Scientist: A phenylalanine sits on a helix of our target, the quinol monooxygenase YgiN from Roseobacteraceae, in a site that mixes nonpolar side chains with acidic ones.

The target's sequence is MIVQTVQFSCAPNQAEKVQLALSDVVNDAREYEPGTEDYRVLRCAQDDKVLFTTIECFSDEAAMALHNTSDAVVRFFDAAGSLLFAPPEVLVSHQVIRM

The starting design, an 83-residue minibinder, is QEEEEDEEEELERAEEEFEYLKDEVLEYLERRPDPPDPPDPDDDPPALADTLALLAILTALFFEYLWYRFFLRRRREEERERR

The two are predicted to dock like this:
């Protein structure tokens, strides 16, 4: 199982828009991407920003590449990309311990 | 005008570089119809870590390209709305 972690921030008054755009990505993955086995969105308020962290679990590398190049991801950037303070940071890991 | 032309050239170059990298990743994945069997126990670990590192880099570049593209689009829309 491959885990992708993505982090990005926006202004606090934009956080609801960013979160709504993320929900569209999650809904599309749930309906159309059986290789995306889990998708969690985390939110943390900091001083002058809201930090979003996604934890995305894929069956294999092909499932990850399919999701990351999907129309759903492009639509997220169309809706909310300009609200992010900087490009998203991406980390890809193997899952080695699970409950 | 000259500043606007420089930004447009940078975006076009970034798009070409990204499309090239995206195509290389997809071609690489197509050439691997199944994961290879694990090597013998005495061999080095499989090259899976190299594949993930490549995908992570290409994912980060693709997300940066998308962010940059829509950031520039928003700037142009805001300039048009100012009259």
């Amino acid at each position: 199982m491959i885990v992708q972690t993505v982090q990005f921030s926006c202004a606090p008054n934009q956080a609801e828009k960013v979160q709504l755009a993320l929900s569209d990505v999650v809904n599309d993955a749930r309906e159309y991407e059986p290789g995306t086995e889990d998708y969690r969105v985390l939110r943390c308020a900091q001083d002058d920003k809201v930090l979003f962290t996604t934890i995305e679990c894929f069956s294999d590398e092909a499932a990850m590449a399919l999701h990351n190049t999907s129309d759903a991801v492009v639509r997220f950037f169309d809706a909310a990309g300009s609200l992010l303070f900087a490009p998203p940071e991406v980390l890809v890991s193997h899952q080695v311990i699970r409950m | 005008q000259e500043e606007e032309e420089d930004e447009e050239e940078e975006l076009e170059r970034a798009e070409e570089e990204f499309e090239y990298l995206k195509d290389e990743v997809l071609e690489y994945l197509e050439r691997r119809p199944d994961p290879p069997d694990p090597p013998d126990p005495d061999d080095d670990p499989p090259a899976l870590a190299d594949t993930l590192a490549l995908l992570a880099i290409l994912t980060a570049l693709f997300f940066e390209y998308l962010w940059y593209r829509f950031f520039l689009r928003r700037r142009r829309e805001e300039e048009r709305e100012r009259r």

Colleague: The structures and binding effects we discuss are all model predictions, and experiments might show something different.

Scientist: Take L29H in the binder's first helix with W67I in its second. Better binder, worse, or equivalent?

Colleague: Worse, by prediction. One substitution makes a nonpolar position polar, and the other removes a large ring. Neither this variant nor the start settles into a reliable pose, so contacts can't explain the decline. The start remains our working design.

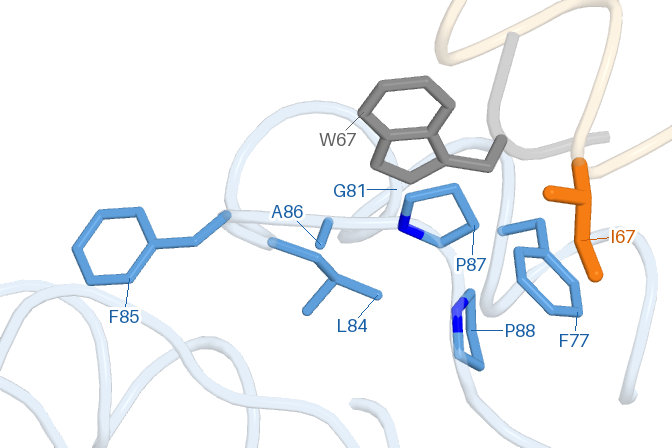
Binder substitution W67I near target F77, L84 and P87, with the old side chain gray, the new one orange and target residues blue. The close-ups each come from a single predicted structure, whose polar contacts are dashed; a bond that most other predictions lack is treated as absent in the text.

Scientist: Would E7I in the first helix, together with W67F, disrupt binding?

Colleague: No, predicted binding looks undisturbed. Position 7 loses its charge and 67 stays aromatic, but the binder still has no clear placement on the target. Neither is kept.

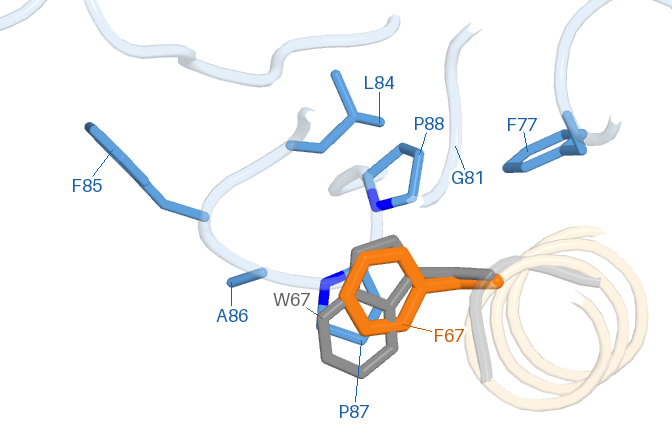
Binder substitution W67F near target F77, L84 and P87.

Scientist: Do L48F, A56L, A60G and F71V, all in the second helix, strengthen binding?

Colleague: No, computed binding stays about the same. They redistribute nonpolar bulk along the helix without producing a dependable pose, so we stay with the start.

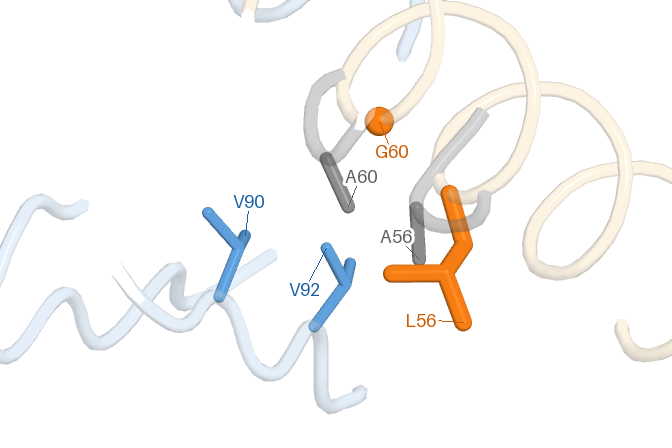
Binder substitutions A56L and A60G near target V90 and V92.

Scientist: Could F63V and F70H in that helix boost affinity?

Colleague: No, they are predicted to reduce it. Losing two phenyl rings may leave less nonpolar surface to bury, though with the pose unresolved that is only an inference. Both are dropped.

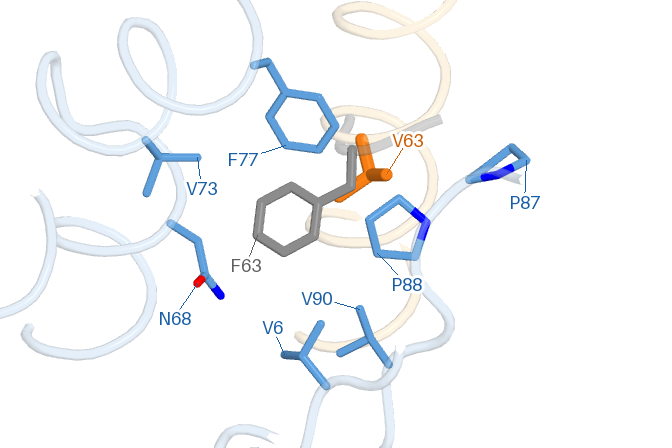
Binder substitution F63V near target N68, V73, F77 and V90.

Scientist: Give me a call on T51Q, W67F, F71V and R74A: keep, cut, or indifferent?

Colleague: Keep; predicted binding improves, and a defined pose appears along the second helix. The binder's F67 nestles against target F77, G81, L84, A86 and P87, a largely nonpolar patch that suits a phenyl ring. The others make glancing contact: Q51 with target E61, V71 with G81 and S82, and A74 with S82. W67F and F71V each appeared in an earlier set that made no difference, so the credit goes to the combination, now our working design.

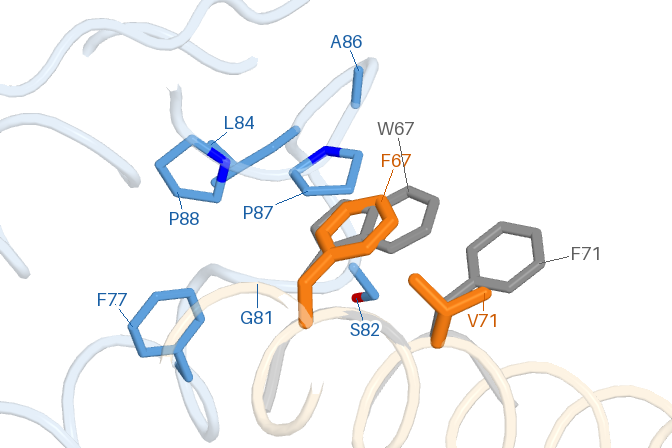
Binder substitutions W67F and F71V near target F77, G81, S82, L84 and P87.

Scientist: How do you rate R31A in the first helix with L52I in the second?

Colleague: Equivalent, as modelled. Position 31 has no lasting target contact either way. The binder's L52 rests on target strand residues I2 and H94, and isoleucine rests on I2 and V92. Either aliphatic shape seems to serve, and the working design stands.

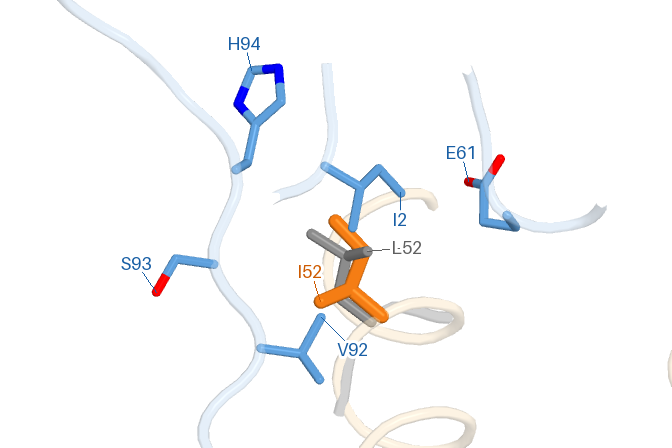
Binder substitution L52I near target I2, V92 and H94.

Scientist: Would L26Q in the first helix and L66I in the second disrupt binding?

Colleague: Yes, predicted binding suffers and the pose becomes uncertain. The binder's L66 lies against target V74 and F77, where isoleucine, branching closer to the backbone, may fit poorly. L26 has no consistent target contact here, but a polar replacement could unsettle the binder's own packing. Either could be responsible, and both leucines stay.

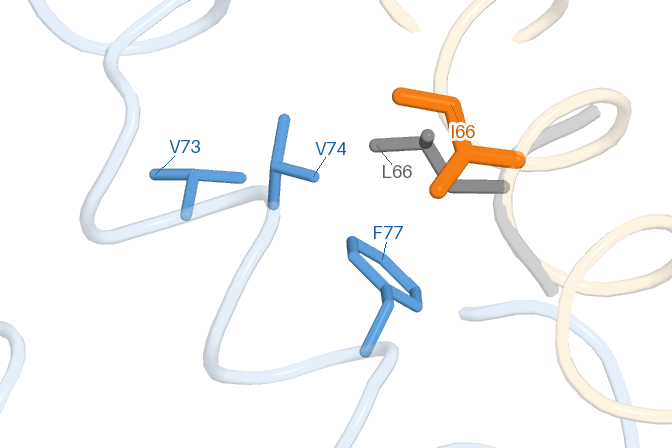
Binder substitution L66I near target V73, V74 and F77.

Scientist: Do P39G in the binder's loop and F63W strengthen binding?

Colleague: Yes, computed binding is stronger. The binder's F63 contacts target N68, V73, F77 and V90. Tryptophan keeps those, reaches V6, and hydrogen-bonds to the backbone of N68, as its ring NH allows. Position 39 makes no steady contact, but glycine could matter by loosening the loop, so the cause isn't isolated. Both join the working design.

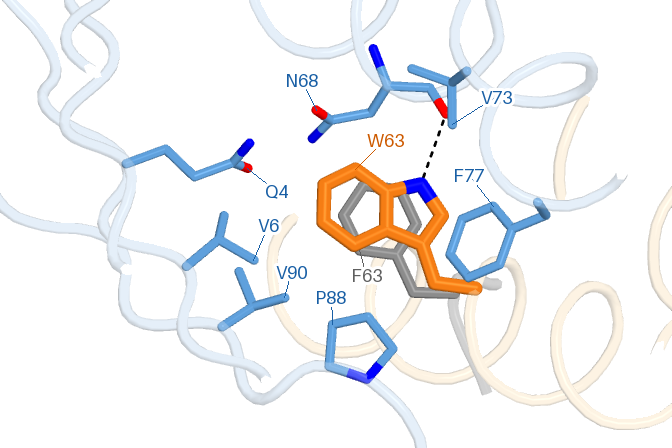
Binder substitution F63W near target V6, N68, V73, F77 and V90.

Scientist: Could Q51F, A56L, F67Y and F70I boost affinity?

Colleague: No, it is expected to stay level. The binder's F51 presses more fully on target E61, L56 adds target V90 to V92, and Y67 keeps its patch while hydrogen-bonding to the backbone of L84, F85 and A86. However, I70 trades target F77 for G81, and binder L52 and V71 lose target V92 and S82 respectively. The salt bridge to target D78 shifts from binder R73 to R69. Gains and losses may cancel, and none of these is kept.

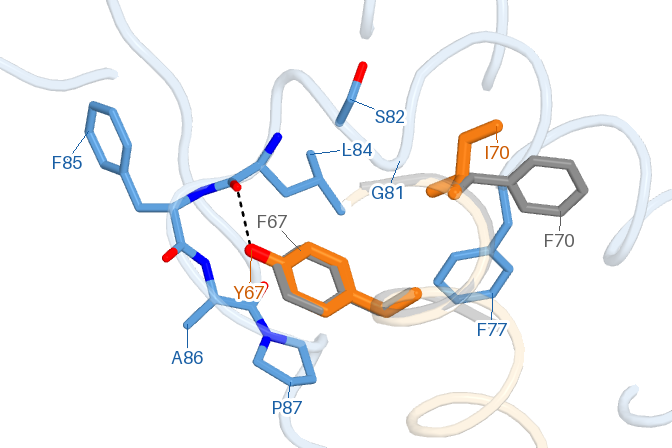
Binder substitutions F67Y and F70I near target F77, G81, L84, F85 and A86.

Scientist: What's your call on T59H and F70M in the second helix?

Colleague: Indifferent; predicted binding is flat. Like T59, the binder's H59 hydrogen-bonds to target N68, though it trades V90 for M64 and A65. M70 covers target F77 and D78 as phenylalanine does. Binder R32 loses its salt bridge to target E61, and V71 slips off target S82. The substituted positions seem to keep their main roles, and the working design is unchanged.

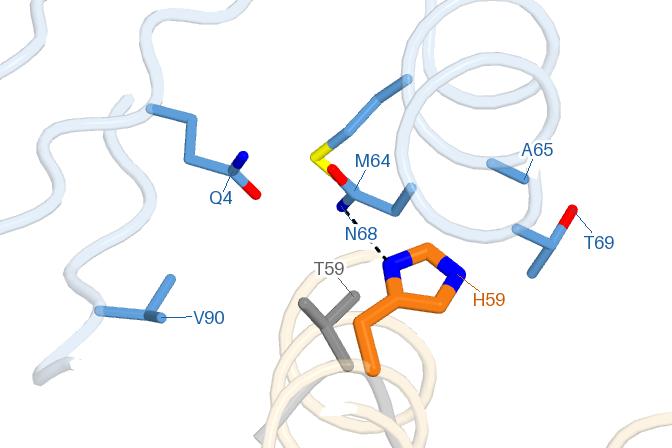
Binder substitution T59H near target M64, A65, N68 and V90.

Scientist: Evaluate L48I and L55V in the same helix: better, worse, or equivalent?

Colleague: Equivalent in the predictions. The binder's L48 leans on target H94, whereas isoleucine only grazes H94 and E61. V55 meets target E61, M64 and A65 just as leucine does, suggesting that a smaller aliphatic group suffices. Binder L26 and W63 pick up target L66 and P88 respectively, while T59 loses V90. We keep the leucines.

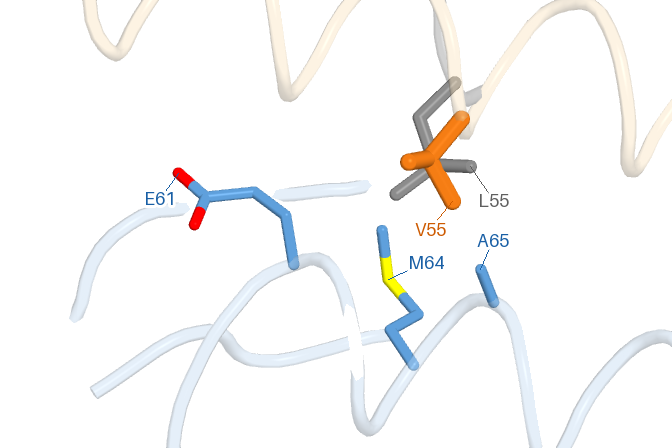
Binder substitution L55V near target E61, M64 and A65.

Scientist: Would K22M and P33K, both in the first helix, disrupt binding?

Colleague: No, they are predicted to enhance it. Neither original residue holds a target contact. Now the binder's M22 lies on target T69, whose methyl group suits a nonpolar partner, and K33 takes over from R32 in the salt bridge to target E61. Binder L26 also gains target A62. The first helix appears more engaged, and removing a proline may help steady it. Both are carried forward.

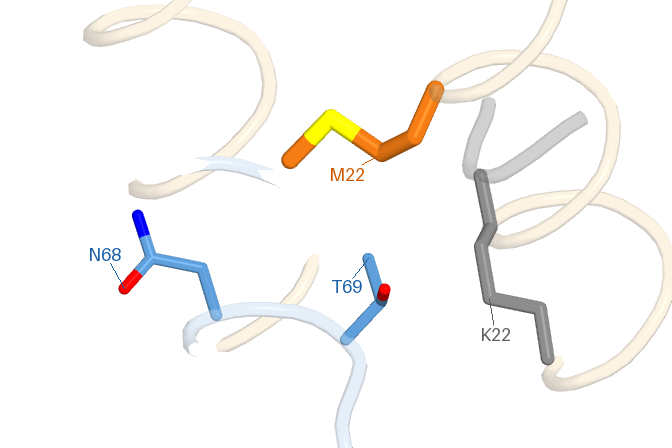
Binder substitution K22M near target N68 and T69.

Scientist: Do L55Y and W63N strengthen binding?

Colleague: No, modelled binding gets far weaker, and there is no longer a trustworthy pose. Asparagine is probably too small and polar to replace the binder's W63 against target V6, V73, F77 and V90. Tyrosine may also crowd the spot where L55 meets target E61 and M64. We can't divide the blame, and both are rejected.

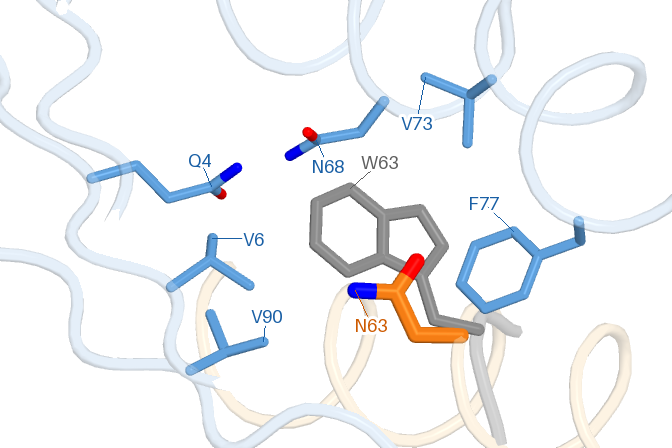
Binder substitution W63N near target V6, N68, V73, F77 and V90.

Scientist: Could L26V and D50A boost affinity?

Colleague: No, predicted affinity holds level. The binder's L26 now spans target E61, A62 and A65, while the shorter valine reaches only A62. Position 50, in the second helix, has no regular target contact either way, and binder L48 loses target H94. These small losses seem tolerated, but neither substitution is adopted.

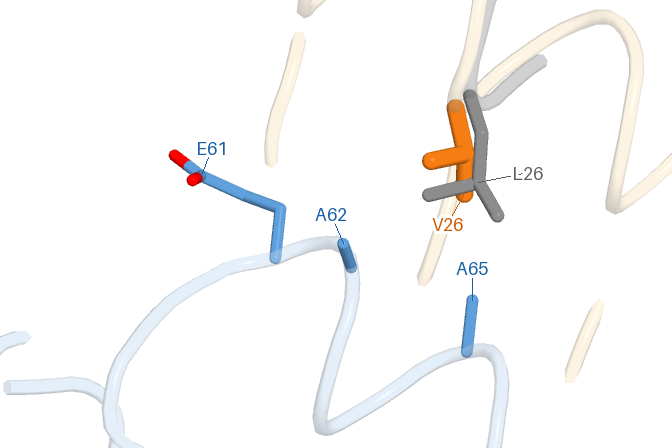
Binder substitution L26V near target E61, A62 and A65.

Scientist: Keep, cut, or indifferent on E30N in the first helix and R73K in the second?

Colleague: Indifferent; computed binding is flat. Neither residue at 30 engages the target, and lysine at 73 preserves the salt bridge to target D78. Either positive side chain appears adequate, so the working design stays.

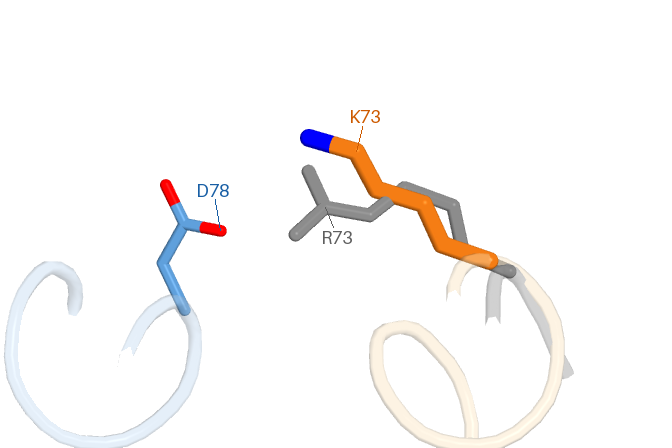
Binder substitution R73K near target D78.

Scientist: Do L29I and W63F make a better, worse, or equivalent binder?

Colleague: An equivalent one, by prediction. Position 29 contacts target E61 either way. The binder's F63 gives up target V6 and the backbone hydrogen bond but retains N68, V73, F77 and V90, while binder E19 gains target T69. That suggests the aromatic ring matters more than tryptophan's extra contacts. The pair isn't carried forward.

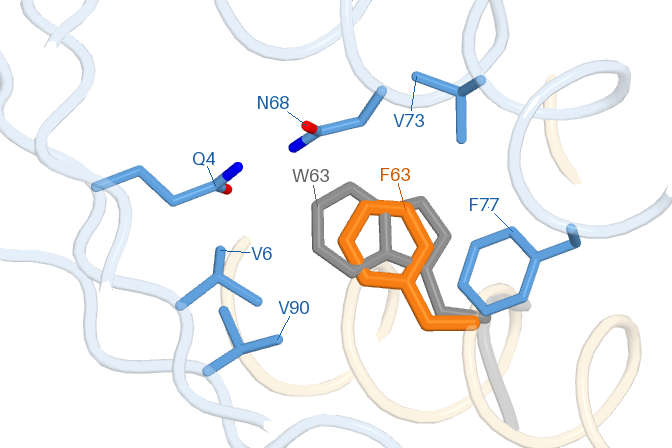
Binder substitution W63F near target V6, N68, V73, F77 and V90.

Scientist: Would E15R in the first helix, paired with W63F, disrupt binding?

Colleague: No, predicted binding is enhanced. The binder's E15 rests against target V74, whereas arginine forms a salt bridge with target D71 and hydrogen-bonds to the backbone of T69. F63 makes the same trade as before, and binder E19, A60 and F62 gain target T69, V90 and N68 respectively. Since W63F was part of a neutral step, the charge reversal beside an aspartate is the likelier cause, though it isn't tested alone. Both enter the working design.

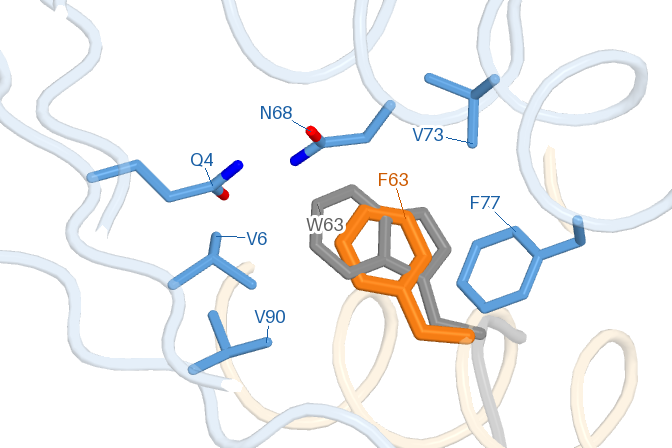
Binder substitution W63F near target N68, V73, F77 and V90.

Scientist: Do E19V and L26V, both in the first helix, strengthen binding?

Colleague: Yes, they are predicted to, and both are kept. The contacts hardly explain it: binder position 19 still touches target T69, position 26 still touches E61 and A62, and binder L52 loses E61. L26V brought no gain alongside D50A, so perhaps the benefit comes from removing a negative charge against T69, but that remains an inference.

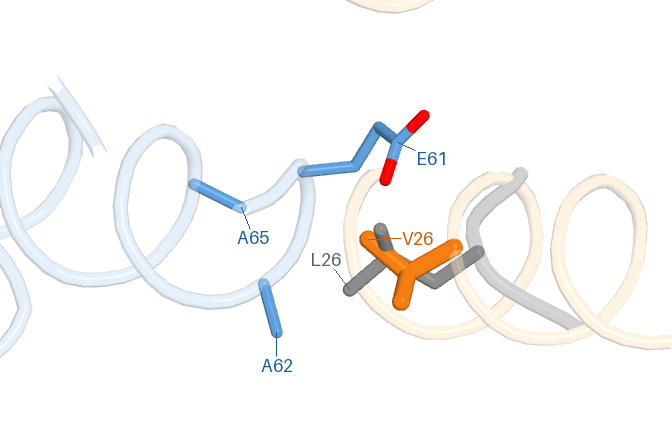
Binder substitution L26V near target E61, A62 and A65.

Scientist: Which design comes out best overall?

Colleague: That last one, with a confident modelled interface and far better predicted binding than the start.

Its sequence is QEEEEDEEEELERAREEFVYLMDEVVEYLERRKDPPDPGDPDDDPPALADQLALLAILTALFFEYLFYRFVLRARREEERERR

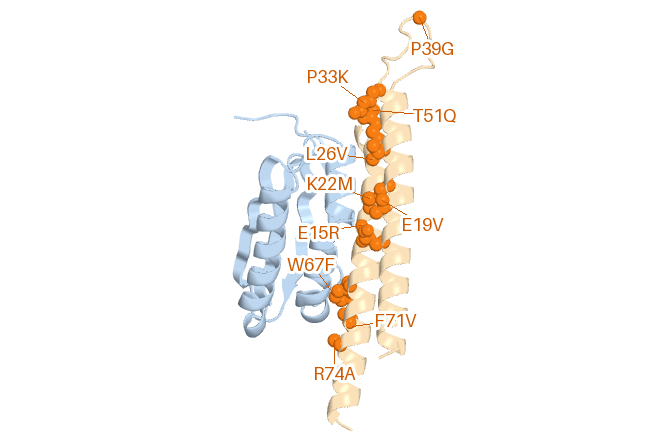
The final complex, with the target pale blue, the binder pale orange and side chains that differ from the start as orange spheres.

Scientist: So what does this target want from a binder?

Colleague: The predictions favor a nonpolar second helix gathered around that phenylalanine, target F77, which binder F63, L66, F67 and F70 all touch. They favor an aromatic ring at 63 and 67 and leucine at 66, while 70 seems to accept methionine. Aliphatic residues at 48, 52, 55 and 56 extend the interface over target I2, E61, M64, V92 and H94, and position 59 supplies a hydrogen bond to target N68. On the first helix, nonpolar residues at 19, 22, 26 and 29 cover the target from E61 to T69.

Around that core, they favor positive charges facing the target's acids: binder R15 with D71, K33 with E61, and arginine or lysine at 73 with D78. Binder E12 still sits close to target D71, a possible repulsion left untested.

They disfavor the combinations that put a small or polar residue at 63, tyrosine at 55, isoleucine at 66 or 67, glutamine at 26, or histidine at 29 or 70, though each of those changes comes with a partner that may share the blame. Extra contacts alone don't guarantee better predicted binding, especially when others are lost in exchange.